A binder at this site on a UTRA domain-containing protein from Micrococcales has to cover a chemically mixed surface. Aliphatic and aromatic side chains lie among arginines and glutamates on the target's strands, with loops and a helix alongside, so burying the nonpolar groups risks leaving nearby charges without partners. All structures and effects on binding described here are computed, and none is measured.

Target sequence: MVRRENWYFADDEPMQQGVTYIPSEVAEGTPLADSADMGKGSLYARFADRGYVIASIREEVSARMPGPDEARRLHIPDGIPVLEVLHTGIDTAGRPFEVTRFVMRADYNAVQYTMPINEEGAK

Starting nanobody, numbered sequentially along the chain: QVQLVESGGGLVQAGGSLRLSCAASGFLRDAFVSAWYRQAPGKEREWVAAIIGISGETKYADSVKGRFTISRDNAKNTVYLQMNSLKPEDTAVYYCYVIGYGEYWGQGTQVTVSA

Modelled complex:
Amino acid sequence: MVRRENWYFADDEPMQQGVTYIPSEVAEGTPLADSADMGKGSLYARFADRGYVIASIREEVSARMPGPDEARRLHIPDGIPVLEVLHTGIDTAGRPFEVTRFVMRADYNAVQYTMPINEEGAK
Amino acid sequence: QVQLVESGGGLVQAGGSLRLSCAASGFLRDAFVSAWYRQAPGKEREWVAAIIGISGETKYADSVKGRFTISRDNAKNTVYLQMNSLKPEDTAVYYCYVIGYGEYWGQGTQVTVSA
């Protein structure tokens, strides 16, 4: 298993932490040690080169109070919660093969999405 | 450390049912993905089913859809695989798998389906 931590800052203040878990058999030959932020598209291209073809991305957002270690490392004031995002890459067989957890200070971050309406969805 | 212990394997006739359990020590409320894999002799380990996130959305390999059901009981720190309409080709060692705060495998439990 490969475990990567990434930290995101605004003006020298930490805003979020991401931790990615990739099985060793999937991660072999990828440049995971060389990139603080490769972008999800580039990482998924490396997985596809190894036969792990992404079919969907699943994200689950929840809120909780930070643990003491998280509060210290993210400089989170008392009473401020975190948003936690579980990001799961799912292959064409429906198998989850990549998992990333993001922990974000809720006072500095929002999760946003836009759902376009097409003929199938408009019905 | 987290330990996963499978149970519920055994010998069953084709068409029968078994329920596998995977008991975990020390975490499961924070586990993000739980899954079952299986490996038949001389074959590669293959994914069978997964249950994902707090919502508990389930996914299944095509070979088991409609016959197998993955579930979990967070109060008991346990993941289940209900296997119905078993076939001889379901014969394998079944492994529990969890990933979220680390990556963990169980030791496996044997399922044998006789014709």
């Amino acid at each position: 298993m490969v475990r990567r931590e990434n930290w995101y800052f605004a003006d020298d203040e930490p805003m979020q932490q991401g931790v990615t878990y990739i099985p060793s058999e999937v991660a072999e030959g990828t440049p995971l040690a060389d990139s603080a932020d490769m972008g999800k598209g580039s990482l998924y291209a490396r997985f596809a080169d190894r036969g792990y073809v992404i079919a969907s991305i699943r994200e689950e957002v929840s809120a909780r109070m930070p643990g003491p270690d998280e509060a210290r490392r993210l400089h989170i004031p008392d009473g401020i919660p975190v948003l936690e995002v579980l990001h799961t890459g799912i292959d064409t067989a429906g198998r989850p093969f990549e998992v990333t957890r993001f922990v974000m200070r809720a006072d500095y971050n929002a999760v946003q999405y836009t759902m376009p309406i097409n003929e199938e969805g408009a019905k | 450390q987290v330990q996963l212990v499978e149970s519920g394997g055994g010998l069953v006739q084709a068409g029968g049912s078994l329920r596998l359990s995977c008991a975990a020590s020390g975490f499961l409320r924070d586990a993000f993905v739980s899954a079952w894999y299986r490996q038949a002799p001389g074959k590669e380990r293959e994914w069978v089913a997964a249950i994902i996130g707090i919502s508990g959305e389930t996914k299944y390999a095509d070979s088991v859809k409609g016959r197998f059901t993955i579930s979990r009981d967070n109060a008991k720190n346990t993941v289940y695989l209900q296997m119905n309409s078993l076939k001889p080709e379901d014969t394998a060692v079944y492994y529990c798998y969890v990933i979220g705060y680390g990556e963990y495998w169980g030791q496996g439990t044997q399922v044998t389906v006789s014709a």

In the starting model, the binder's Val33, Trp47, Ala50 and Ile52 gather around target Pro96, while CDR2 forms polar contacts with target Arg58 and Glu60. CDR3 reaches the target's Met1, Tyr21, Val99 and Arg101.

In the first trial, V33I+I54Y is predicted to bind more tightly than the start. Ile33 keeps the contact with target Pro96 and extends to Val99. Tyr54 retains the backbone hydrogen bond to target Glu60, packs against Glu60 and Glu84, and hydrogen-bonds to Glu84. Both larger side chains plausibly fill unused space, though their contributions cannot be separated here. Both swaps are kept.

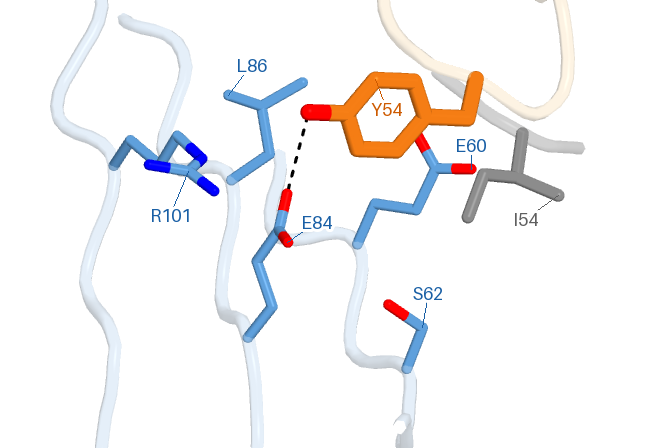
I54Y near target Glu60, Glu84 and Leu86, with the old side chain in gray, the new one in orange and target residues in blue. Dashes in these pictures mark polar contacts in a single prediction; the text goes by what most predictions agree on, which may be fewer bonds.

I52V leaves the predicted binding about level with the best design so far. The shorter CDR2 side chain gives up target Ile90 but still rests on Arg58, Thr88 and Pro96, and its backbone hydrogen-bonds to Arg58. The lost methyl group appears dispensable, but the swap is not adopted.

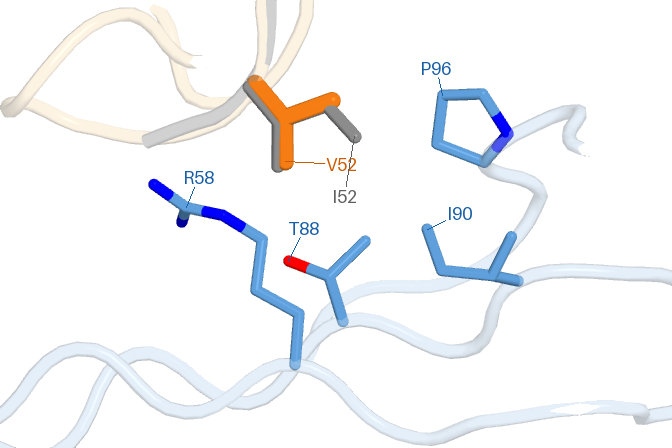
I52V beside target Arg58, Thr88, Ile90 and Pro96.

G102E also makes little difference to the prediction. Where glycine in CDR3 only grazes target Met1, glutamate forms a salt bridge with Arg3. An ion pair at the edge of the site may do no more than repay the cost of shedding water. Gly102 stays.

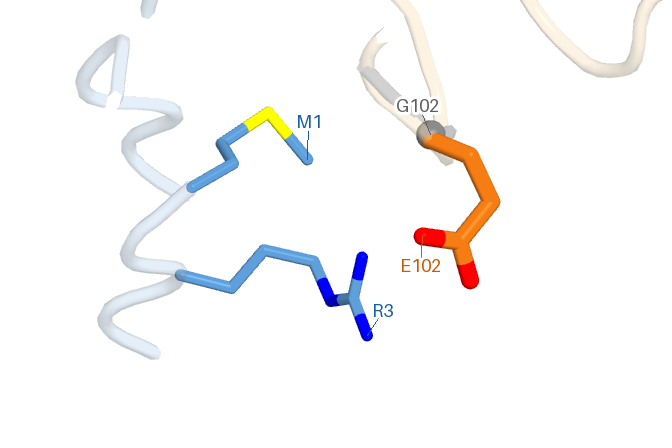
G102E with target Met1 and Arg3.

With G100R, the modelled interaction gets stronger. Gly100 in CDR3 brushes target Met1 and Tyr21, whereas Arg100 has no persistent partner, and the binder's Ile99 loses its packing on target Pro23. The contacts do not explain the gain, although replacing glycine could stiffen the loop. Arg100 is carried forward.

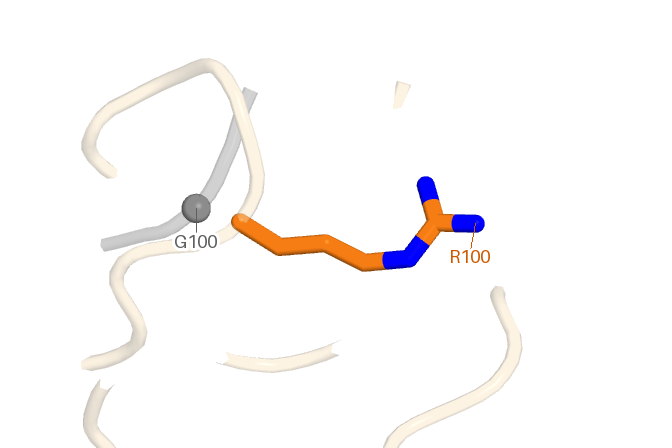
G100R, with no target residue near enough to be drawn.

I33S ranks far lower and is dropped. Ile33 in CDR1 covers target Pro96 and Val99, but the serine variant cannot be placed on the target with confidence. A small hydroxyl-bearing side chain is presumably a poor cover for this nonpolar patch.

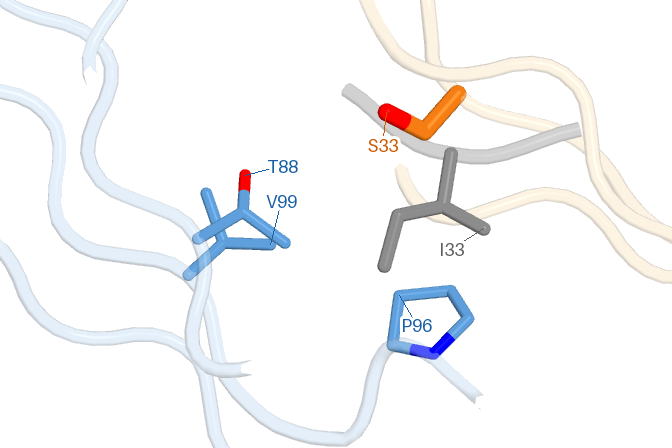
I33S laid onto the earlier design's pose, near target Thr88, Pro96 and Val99.

E103N is a much poorer predicted binder. Glu103 in CDR3 packs on target Met1 and Pro23 and hydrogen-bonds to both the backbone and the side chain of Ser24, while asparagine keeps only Met1. Shorter and neutral, it probably lacks the reach and acceptor strength to hold Ser24. Small gains elsewhere in CDR3 do not compensate, and Glu103 remains.

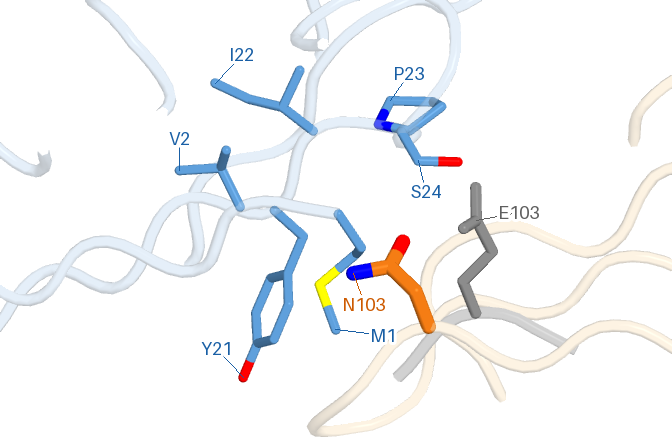
E103N near target Met1, Pro23 and Ser24.

F32Y+E57W comes out behind in the prediction and is discarded. Tyr32 in CDR1 touches the same target residues as phenylalanine: Tyr21, Leu86, Val99 and Arg101. Trp57 in CDR2 still packs on target Arg58 and adds Ile90, but forfeits the salt bridge to Arg58. Either that loss or the extra hydroxyl in a largely nonpolar setting could be responsible.

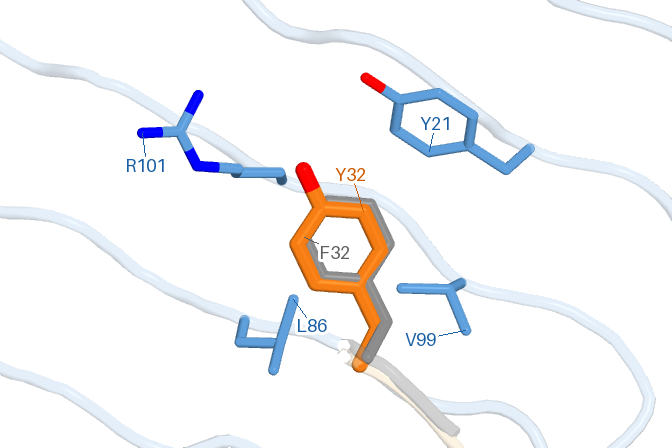
F32Y among target Tyr21, Leu86, Val99 and Arg101.

F32M is predicted to bind more weakly, so Phe32 is retained. Methionine meets the same target residues, and the list of contacts therefore does not account for the decline. A flat, rigid ring may fit between target Tyr21 and Arg101 better than a flexible chain does.

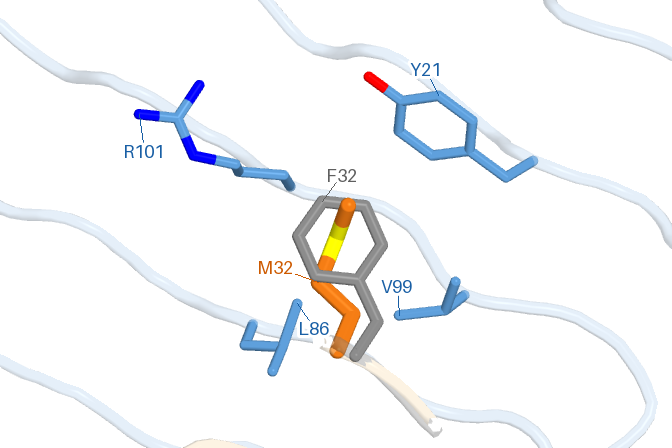
F32M among target Tyr21, Leu86, Val99 and Arg101.

The modelled interaction also gets weaker with S55G+Y101W. Gly55 preserves the backbone hydrogen bond to target Glu60 but loses serine's bond to Arg58. The binder's Trp101 packs on target Arg101 as tyrosine does, while binder Glu103 slips off target Pro23. A looser CDR2 or a bulkier ring in CDR3 could be the cause, and neither swap is kept.

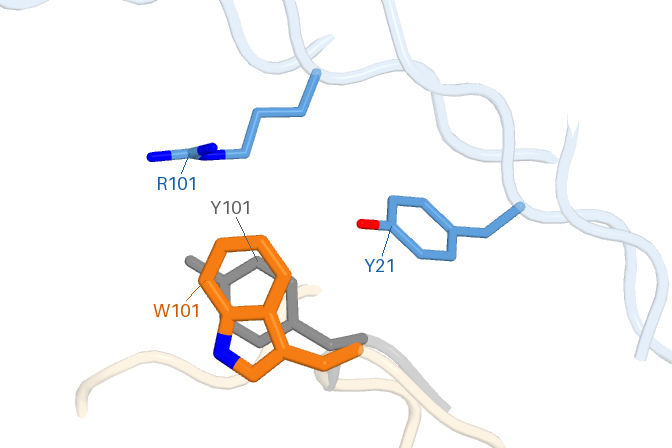
Y101W beside target Tyr21 and Arg101.

I52G+Y101N falls far behind in the prediction, yields no reliable binding geometry and is set aside. Glycine removes the side chain that spans target Arg58, Thr88, Ile90 and Pro96, and asparagine removes the ring that lies against target Arg101. Both plausibly cost packing, in unknown proportions.

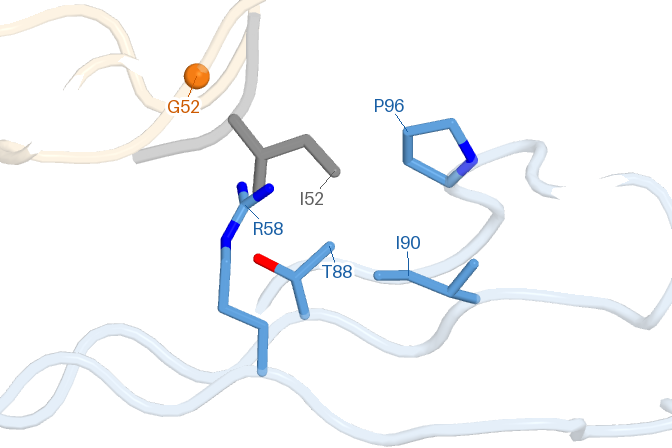
I52G with target Arg58, Thr88, Ile90 and Pro96.

I33V+Y101G ranks much lower than the best design so far. Val33 holds target Pro96 but no longer reaches Val99, and Gly101 leaves target Arg101 and scarcely meets Tyr21. The binder's Tyr54 also loses its hydrogen bond to target Glu84, which suggests that the effect spreads across the interface. The cost cannot be assigned to one swap, and both are rejected.

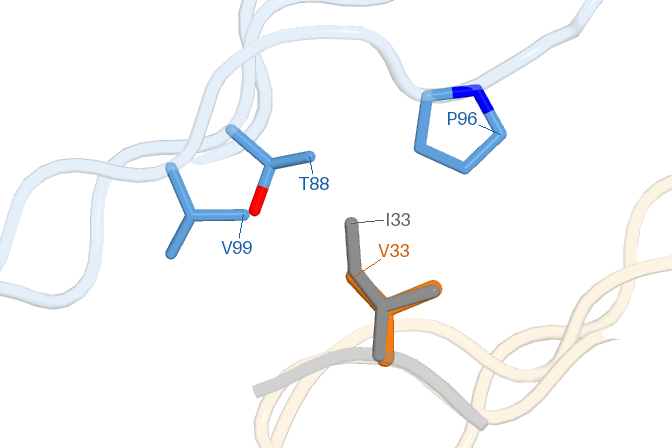
I33V near target Thr88, Pro96 and Val99.

S55K+I99L is a better predicted binder. Lys55 gives up the hydrogen bond to target Arg58, keeps the backbone bond to Glu60 and packs along that acidic residue, though without a salt bridge. Leu99 settles on target Met1 and Val99, where isoleucine makes only glancing contacts with Met1, Tyr21 and Pro23. The binder's Tyr101 also gains packing on target Tyr21 and a hydrogen bond to Arg101. A better-seated CDR3 is a possible explanation, but neither swap is tested alone, and they go forward together.

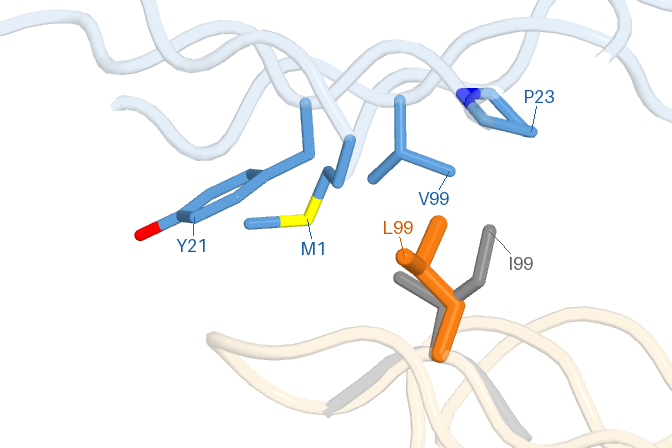
I99L with target Met1, Tyr21, Pro23 and Val99.

E57L+Y97A is predicted to bind far more weakly, and the model finds no convincing placement. Leucine cannot reproduce the salt bridge from Glu57 to target Arg58. Tyr97 in CDR3 makes only marginal contact with target Pro23, but it may support the binder's own loop, so the lost charge need not be the whole cause. The pair is dropped.

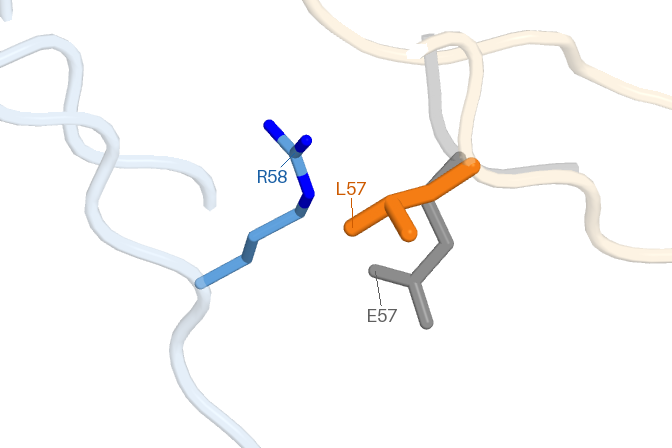
E57L laid onto the earlier design's pose, beside target Arg58.

F32I+A50L likewise ranks far lower, with its position on the target uncertain, and is not kept. Isoleucine replaces the ring that meets target Tyr21, Leu86, Val99 and Arg101. Leucine adds bulk where Ala50 already sits against target Pro96. Poor fit at the first position, crowding at the second, or both could explain the result.

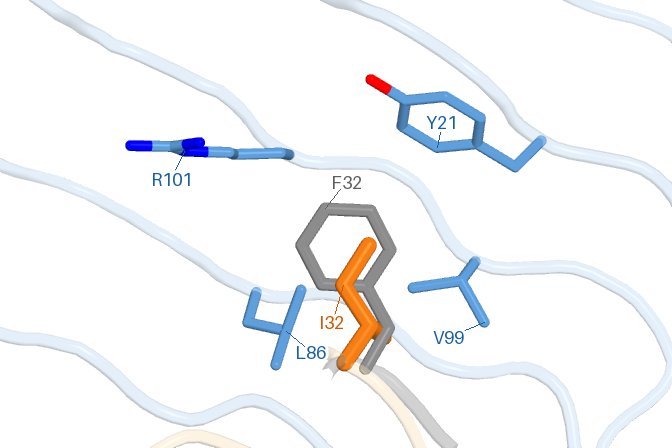
F32I among target Tyr21, Leu86, Val99 and Arg101.

K59D makes the modelled interaction much weaker. Lys59 in CDR2 only skims target Ile90 and Gly94, whereas aspartate forms a salt bridge with Arg58. However, the binder's Glu57 loses its own salt bridge to that arginine, and Ile52 loses its backbone hydrogen bond to it. The new acid appears to compete for Arg58 and disturb the existing arrangement, so Lys59 stays.

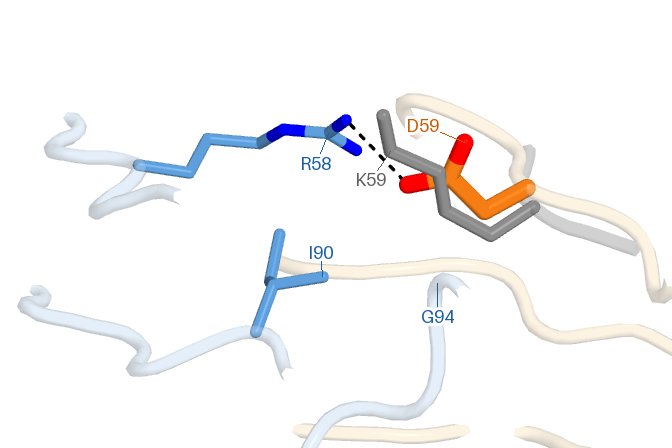
K59D near target Arg58, Ile90 and Gly94.

Y54N comes out behind in the prediction and is not adopted. Asparagine keeps the backbone hydrogen bond to target Glu60 but loses the packing on Glu60, Glu84 and Leu86 and the hydrogen bond to Glu84. This single swap suggests that the tyrosine side chain contributes through its size and reach, which a short polar group cannot match.

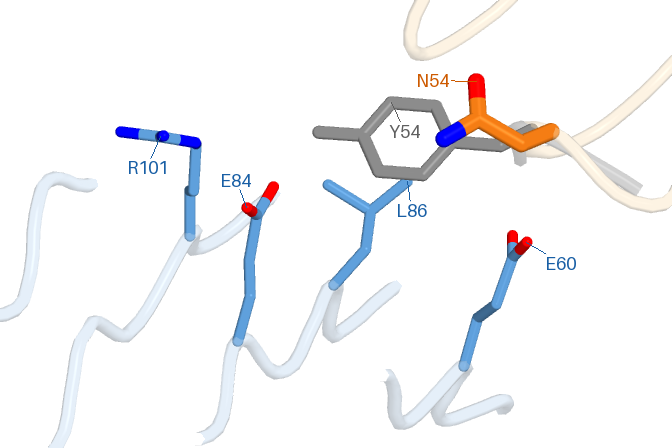
Y54N with target Glu60, Glu84, Leu86 and Arg101.

The best design overall carries V33I+I54Y+S55K+I99L+G100R. It ranks far higher than the start in predicted binding, and its interface is modelled with confidence.

Final sequence: QVQLVESGGGLVQAGGSLRLSCAASGFLRDAFISAWYRQAPGKEREWVAAIIGYKGETKYADSVKGRFTISRDNAKNTVYLQMNSLKPEDTAVYYCYVLRYGEYWGQGTQVTVSA

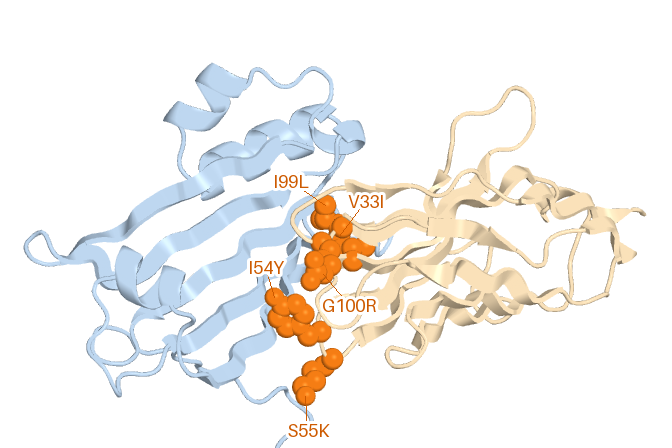
The whole final complex, with the target in pale blue, the binder in pale orange and the side chains that differ from the start as orange spheres.

For this target, the predictions favor close nonpolar cover of Pro96 and Val99, supplied by the binder's Ile33, Trp47, Ala50, Leu99 and a branched aliphatic residue at 52, either isoleucine or valine. They favor aromatic rings around that core: Phe32 against target Tyr21 and Leu86, Tyr101 against target Arg101, and Tyr54 reaching target Glu84, although Tyr101 is only varied alongside other swaps. The preferred polar contacts are Glu103 with target Ser24, Glu57 with target Arg58, and the CDR2 backbone with Arg58 and Glu60. Lys55 and Arg100 belong to the favored design, but their individual roles are less clear.

The predictions disfavor a small polar residue at binder position 33, methionine at 32, asparagine at 54 or 103, and a competing acid at 59. Combinations that strip the ring from 101 or the charge from 57 also fare poorly. Neither of the swaps that introduce a salt bridge of their own improves predicted binding, so the models favor filling space against the target while preserving the polar contacts already in place.